# Shaping a nanobody against a DUF3304 protein

How can a binder satisfy a surface where acidic side chains sit beside aromatic rings and glycine-rich backbone? That is the problem posed by this site on the DUF3304 domain-containing protein from Xanthomonas massiliensis.

Target sequence: MVDDPDLLVKHGVTITTFNYTDHAINDVVVNGVWTGRVHVYSEGGGAGGLLVPRDRNKQYRVKVEWEVGSHYDLKTNRYQRDKPQLVHHEAIIPIKFPYPKSIHFLAVHFYPDGHVEAEFTDDFAERRVPAPEDFDLGAGSRE

Starting nanobody (VHH): DVQLQASGGGSVQAGGSLRLSCVASQNIFRNTFSGWYRQVPGSQRERVALIHKDYTSYAGSVEGRFTISRDNAKNSIYLQMNNLKPEDSAVYYCRANGANGYWGQGTQVTVSS

A model of the two together, with the target as the first chain:
Amino acid sequence: MVDDPDLLVKHGVTITTFNYTDHAINDVVVNGVWTGRVHVYSEGGGAGGLLVPRDRNKQYRVKVEWEVGSHYDLKTNRYQRDKPQLVHHEAIIPIKFPYPKSIHFLAVHFYPDGHVEAEFTDDFAERRVPAPEDFDLGAGSRE
Amino acid sequence: DVQLQASGGGSVQAGGSLRLSCVASQNIFRNTFSGWYRQVPGSQRERVALIHKDYTSYAGSVEGRFTISRDNAKNSIYLQMNNLKPEDSAVYYCRANGANGYWGQGTQVTVSS
Repeated sequence: MVDDPDLLVKHGVTITTFNYTDHAINDVVVNGVWTGRVHVYSEGGGAGGLLVPRDRNKQYRVKVEWEVGSHYDLKTNRYQRDKPQLVHHEAIIPIKFPYPKSIHFLAVHFYPDGHVEAEFTDDFAERRVPAPEDFDLGAGSRE
Repeated sequence: DVQLQASGGGSVQAGGSLRLSCVASQNIFRNTFSGWYRQVPGSQRERVALIHKDYTSYAGSVEGRFTISRDNAKNSIYLQMNNLKPEDSAVYYCRANGANGYWGQGTQVTVSS
């Protein structure tokens, strides 16, 4: 049996995503693993099998790809019908170092200014940016 | 605002079963990671079970004994707890990790030897 020296966790980890923006984020892909769409001010992901390097002492990076979707209007609590020009984004970003002792998730955080951050976590990462006070969680989540 | 109401706790002898329910005032469980946590006085809350769409995961100490599920029509998540042990005694909290992070008020589970 040959161990893969680059894997940190044999089964891989589950991707979780956090959208802190006022646009839907479509078709999130992390190192080739598709995790789907994330509603504004919400969480997404759930795709498993993301391979994690074995060496805990190295700074690893991930490639994140996504599409910025429709704008959400807080005054109406609905996505605008006039979709913005859809733009593909990608970034190769570092995974926050050092890593926790127990790793079950890779959390990917999308910020309003367009930057993206990634961290390994044992549990769901805490939201870093609260949703606006006038955001209605009961409104529809579809674009 | 979203409110979470947990219920179904109680006292049971070891080997017994309980089913916890958590009802949300709004349809939040569809789009967020959600789950059950437990806390023994003086300790940090620990994760027990998580659910999002078809994804589930469990703490190692409860895997094979506990089952999390979701019913979107009832705005609810559940925790079926079988083969309970004294070390499962704790206050159990439901959580939705939505826009602001929501916690239910806890429900006590007590398992006697």

Nothing here is measured in a lab: both structures and outcomes are computed. Each mutant is made from, and compared with, the best design so far, called the reference. All changes are in the binder.

## Arg95→Tyr

Let's talk about Arg95→Tyr, in CDR3. The starting design has no reliable pose, so the arginine's partners are unknown. The change hurts predicted binding. The mutant also lacks a reliable pose, leaving no contacts to explain why.

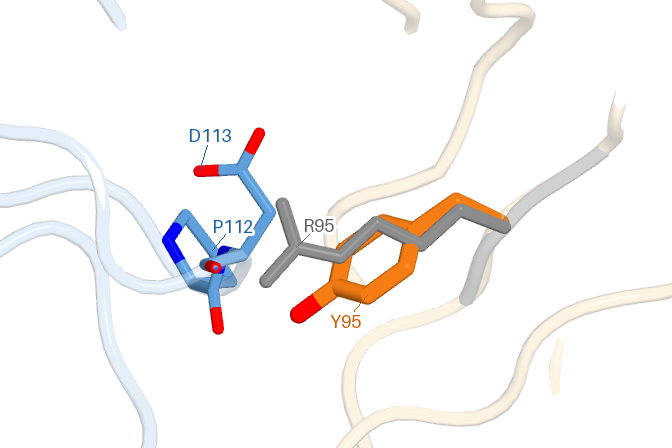
Arg95→Tyr near target Pro112 and Asp113, with the old side chain overlaid in gray, the new one in orange and target residues in blue. Here and below, any dashes link polar atoms that lie close in one sampled model; the text goes by what most predictions agree on, which may be fewer bonds.

## Arg95→Asn

Once asparagine replaces the same CDR3 arginine, the predicted interaction weakens. Again, no dependable structure offers a reason, and the starting design remains the reference.

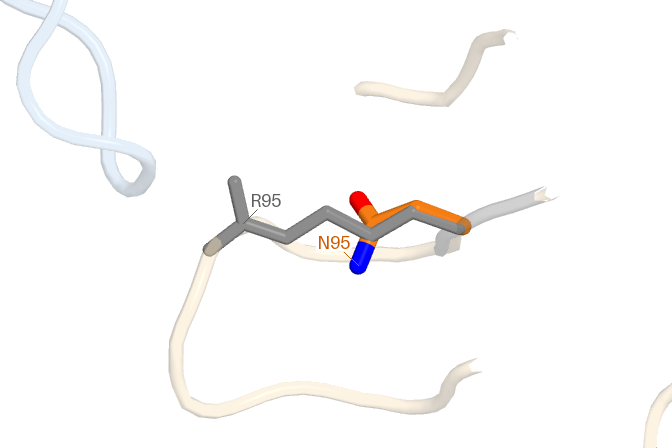
Arg95→Asn, with no target residue near enough to draw.

## Thr32→Ser/His52→Leu

Thr32 lies in CDR1 and His52 in CDR2, both without known partners. Of the reference and this mutant, the better predicted binder is the mutant, by far, and it becomes the reference.

A credible pose emerges, with Leu52 against target Gly44 and Ser32 grazing target Glu43. Leucine may suit the bare backbone around a glycine, but neither change is tested alone.

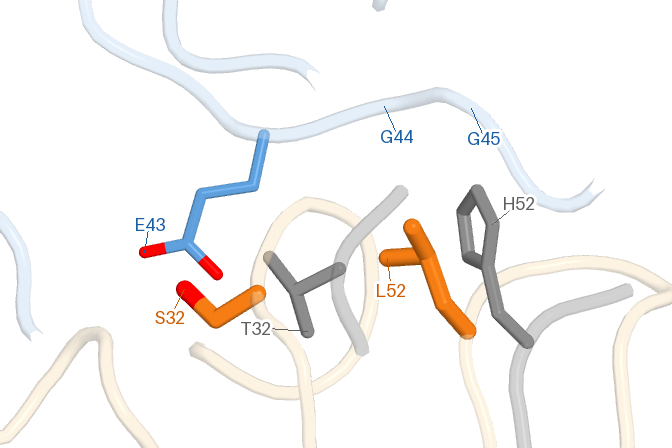
Thr32→Ser/His52→Leu with target Glu43, Gly44 and Gly45.

## Asn97→Asp

Asn97 in CDR3 hydrogen-bonds to the backbone of target Ala125. Should aspartate be adopted, the target is expected to be held far more weakly. The pose becomes uncertain. Aspartate lacks the amide's hydrogen-bond donor, and target Glu43 and Glu126 may repel its charge.

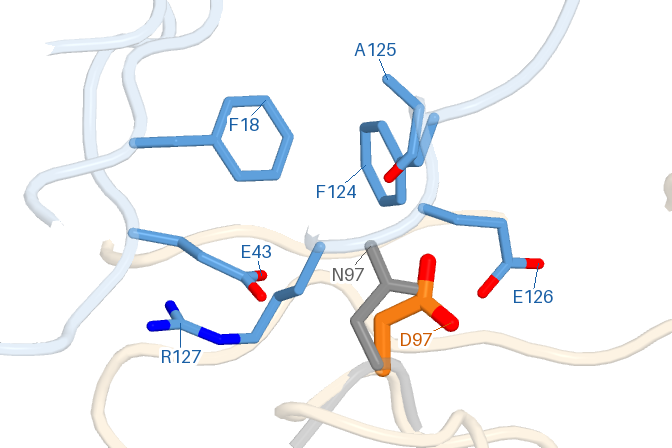
Asn97→Asp overlaid on the reference pose, with target Glu43, Ala125 and Glu126.

## Leu50→Tyr

Let's talk about Leu50→Tyr, at a CDR2 position resting on target Phe105 and Phe124. It hurts predicted binding.

Tyrosine touches both rings, and binder Asn97 gains a hydrogen bond to target Glu43. However, binder Tyr55 leaves those rings, and binder Arg95 loses its salt bridge to target Asp123. The larger side chain probably displaces its neighbors.

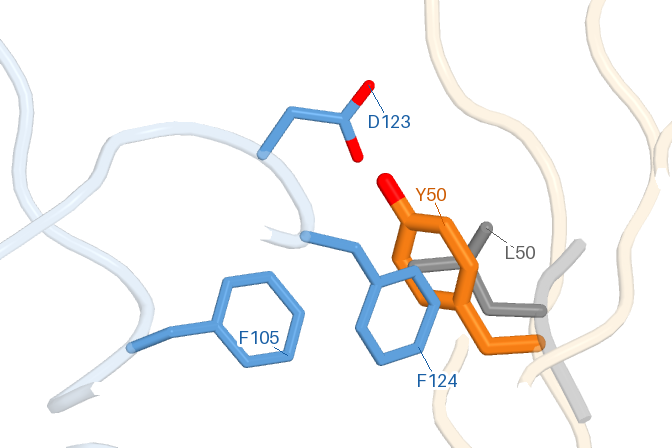
Leu50→Tyr with target Phe105, Asp123 and Phe124.

## Asn27→His/Tyr55→Gln

Asn27 in CDR1 shares a backbone hydrogen bond with target Gly138, while Tyr55 in CDR2 covers target Thr14, Gly46, Phe105 and Phe124. Once both changes are introduced, the modelled interaction weakens sharply, and no trustworthy pose remains. Losing the broad tyrosine ring is a plausible cause, though the histidine may contribute.

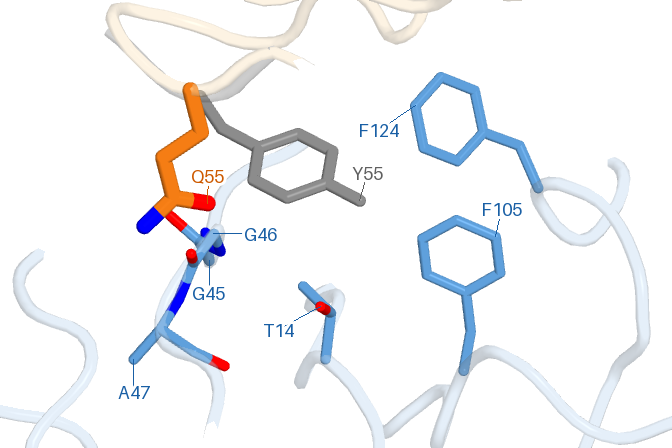
Tyr55→Gln overlaid on the reference pose, with target Thr14, Gly46, Phe105 and Phe124.

## Phe33→Leu

Phe33 in CDR1 nestles among target Thr16, Phe18, Glu43, Gly44 and Phe124, and its backbone hydrogen-bonds to that glutamate. Between the reference and the leucine mutant, the better predicted binder is the reference.

Leucine keeps the hydrogen bond but misses target Thr16 and Gly44. Salt bridges from binder Arg47 and Arg95 to target Asp122 and Asp123, respectively, also disappear. A smaller side chain may seat the binder differently.

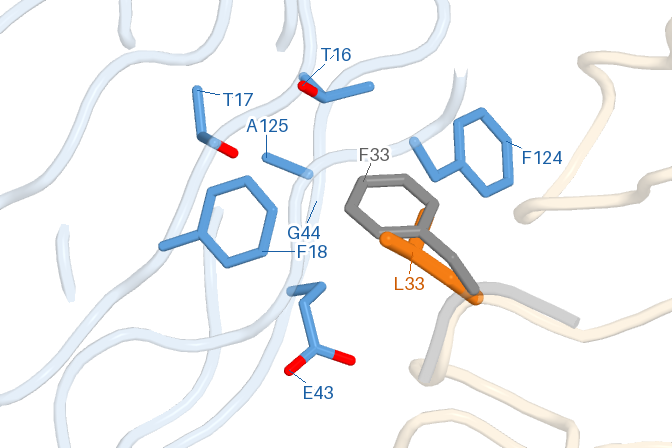
Phe33→Leu with target Thr16, Phe18, Glu43, Gly44 and Phe124.

## Ser34→Tyr

Ser34 in CDR1 only brushes target Phe124. Should tyrosine be adopted, the predicted hold on the target will be much weaker. The binder can no longer be placed reliably, perhaps because this position has no room for a ring.

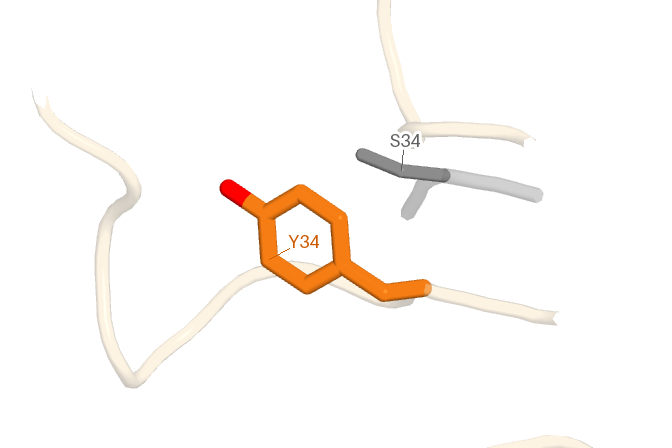
Ser34→Tyr, with no target residue near enough to draw.

## Ser57→Glu

Let's talk about Ser57→Glu, at a CDR2 position with no consistent target contact. It helps predicted binding and is carried forward.

Glutamate lies against target His104 and hydrogen-bonds to it, probably thanks to its longer reach. That apparently outweighs the loss of binder Arg47's salt bridge to target Asp122 and of some packing by binder Phe33 and Tyr55.

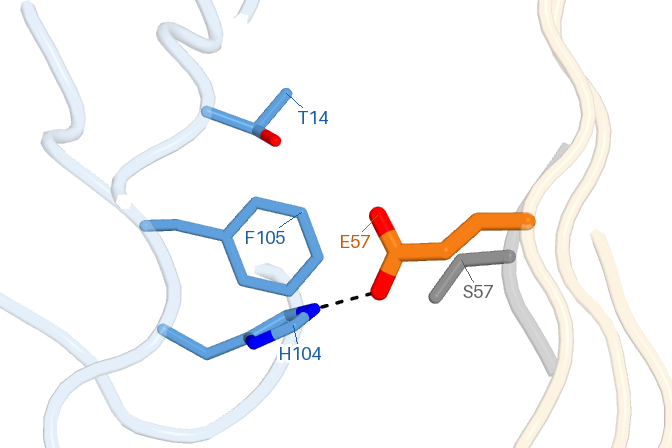
Ser57→Glu with target Thr14, His104 and Phe105.

## Phe33→Asn

Binder Phe33 now contacts target Thr16, Glu43 and Phe124. Once asparagine is introduced, the predicted interaction persists essentially unaltered, and the reference stays.

Asn33 retains the backbone hydrogen bond to target Glu43, still touches target Phe124, and adds a hydrogen bond to the backbone of target Gly44. Binder Arg47 switches its salt bridge from target Asp123 to Asp122. The new hydrogen bond, which leucine's side chain cannot make, may offset the lost packing.

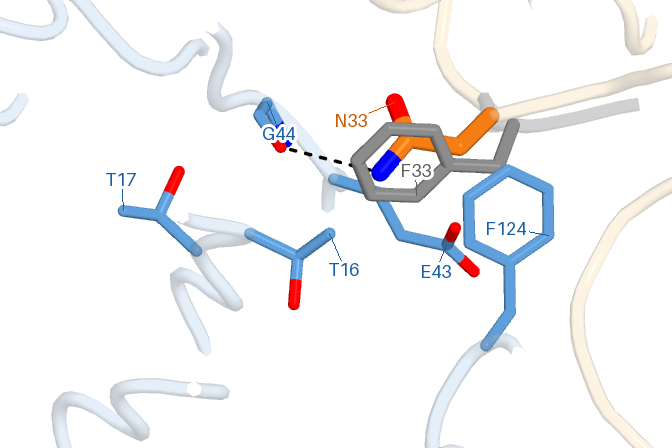
Phe33→Asn with target Thr16, Glu43, Gly44 and Phe124.

## Ser32→His

Ser32 in CDR1 makes only glancing contact with target Glu43. Of the reference and the histidine mutant, the better predicted binder is the mutant, which takes over as reference.

His32 leans on target Glu43 and hydrogen-bonds to the backbone of target Tyr41, while binder Arg47 gains packing against target Asp123. The polar ring seems to span a gap that serine leaves open.

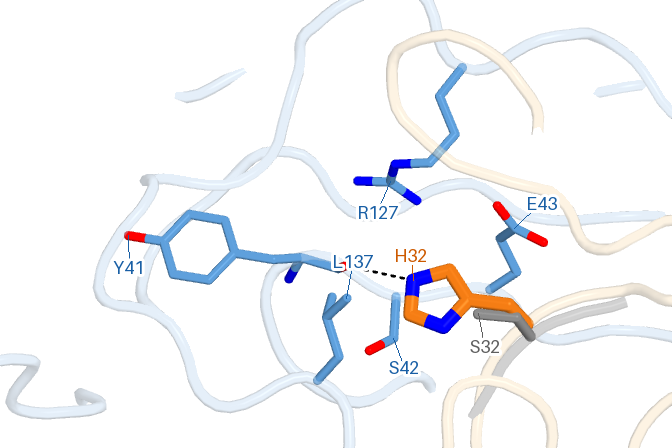
Ser32→His with target Tyr41, Ser42 and Glu43.

## Arg95→Gly

Binder Arg95 now forms salt bridges with target Asp123 and Glu126 and lies along target Phe124. Should glycine be adopted, the target is predicted to be held far more weakly. No convincing pose survives, probably because charge pairing and packing vanish together. Glycine may also loosen CDR3.

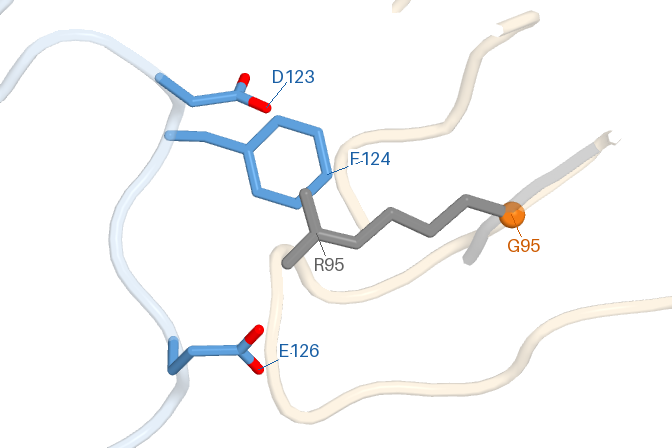
Arg95→Gly overlaid on the reference pose, with target Asp123, Phe124 and Glu126.

## His32→Ser/Tyr55→Phe

Let's talk about His32→Ser/Tyr55→Phe. The histidine engages target Tyr41 and Glu43, and the tyrosine rests on target Thr14 and Gly46. Together, the changes hurt predicted binding.

Ser32 loses the hydrogen bond to target Tyr41. Phe55 keeps the tyrosine's partners and adds target Phe105, but binder Glu57 parts from target His104. New CDR1 hydrogen bonds to target Leu137 and Gly138 apparently do not compensate. Undoing the histidine could alone explain the decline, so phenylalanine's effect is unclear.

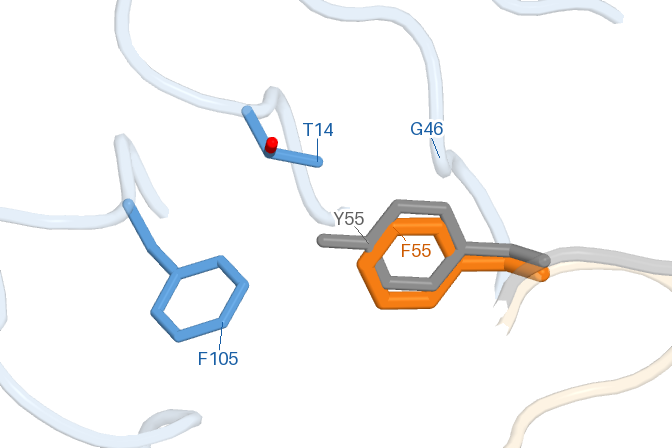
Tyr55→Phe with target Thr14, Gly46 and Phe105.

## Leu50→Gln

Binder Leu50 still sits against target Phe105 and Phe124. Once glutamine is introduced, the computed interaction weakens.

Gln50 hydrogen-bonds to target Asp123 and keeps target Phe124, but leaves target Phe105. Binder Glu57 also loses target His104. Taken with the tyrosine result, this suggests that the position suits a nonpolar side chain of moderate size.

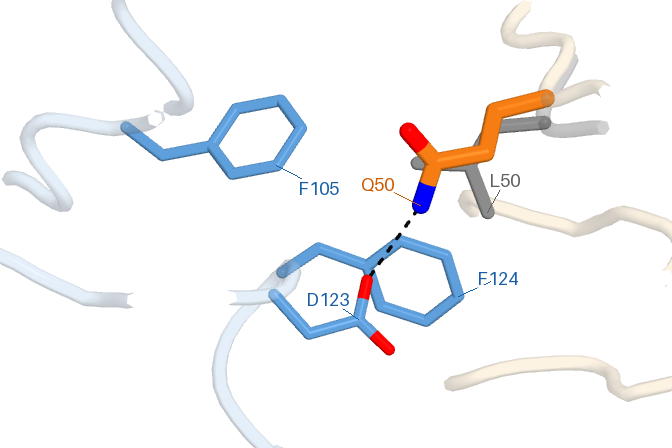
Leu50→Gln with target Phe105, Asp123 and Phe124.

## His32→Ser/Ala99→Asp

Binder His32 contacts target Tyr41 and Glu43, while Ala99 in CDR3 skims target Arg127 and Pro130. Between the reference and this mutant, the better predicted binder is the reference, by a wide margin.

The mutant has no dependable pose. An earlier reference docks credibly with Ser32 and differs from this mutant only at position 99, which implicates the aspartate. Its charge or added bulk may fit poorly despite the nearby target arginine.

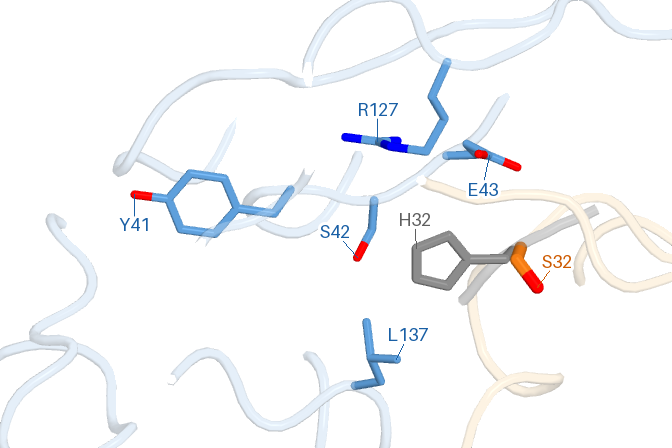
His32→Ser overlaid on the reference pose, with target Tyr41, Glu43 and Arg127.

## Tyr102→Phe

Tyr102 in CDR3 has no lasting contact with the target. Should phenylalanine be adopted, the target is expected to be held about equally tightly, so the reference stays. Phenylalanine finds no regular partner either, suggesting that the hydroxyl matters little.

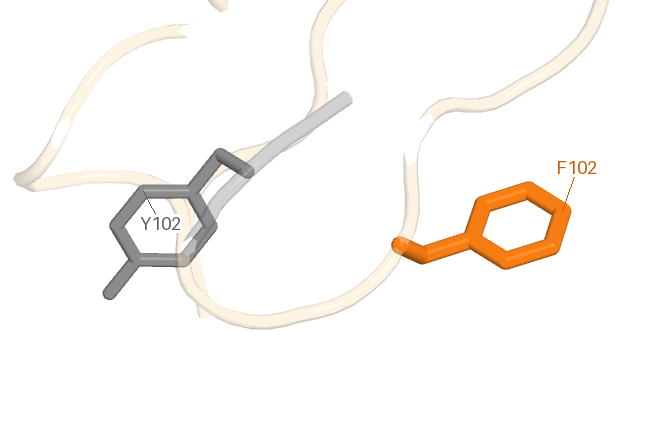
Tyr102→Phe, with no target residue near enough to draw.

## What this target wants from a binder

The best design overall carries Thr32→His/His52→Leu/Ser57→Glu. It has a confidently modelled interface and is predicted to bind far better than the start.

Final sequence: DVQLQASGGGSVQAGGSLRLSCVASQNIFRNHFSGWYRQVPGSQRERVALILKDYTEYAGSVEGRFTISRDNAKNSIYLQMNNLKPEDSAVYYCRANGANGYWGQGTQVTVSS

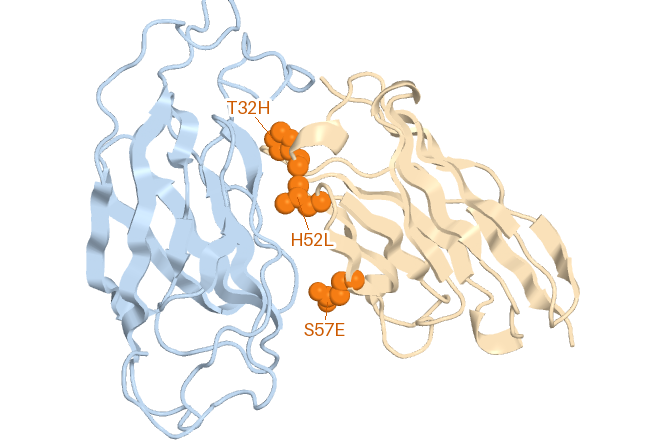
The whole final complex, with the target pale blue, the binder pale orange and side chains that differ from the start as orange spheres.

At the target's acidic loop, the predictions favor positive charge and hydrogen-bond donors. Binder Arg95 pairs with target Asp123 and Glu126, and the neutral amide of binder Asn97 links target Glu43 and Ala125. In the binder's framework, Tyr37 and Arg47 also engage target Asp123, though neither is varied.

Across the target's aromatic and glycine-rich surface, they favor fitted packing from the binder: leucine at 50, probably leucine at 52 and a ring at 55, and phenylalanine at 33, where a hydrogen-bonding asparagine does about as well. They also favor polar side chains with reach, namely binder His32 for the backbone of target Tyr41 and binder Glu57 for target His104.

In the binder, the predictions argue against replacing Arg95, placing aspartate at 97 or 99, putting tyrosine at 34 or 50, and using glutamine at 50 or leucine at 33.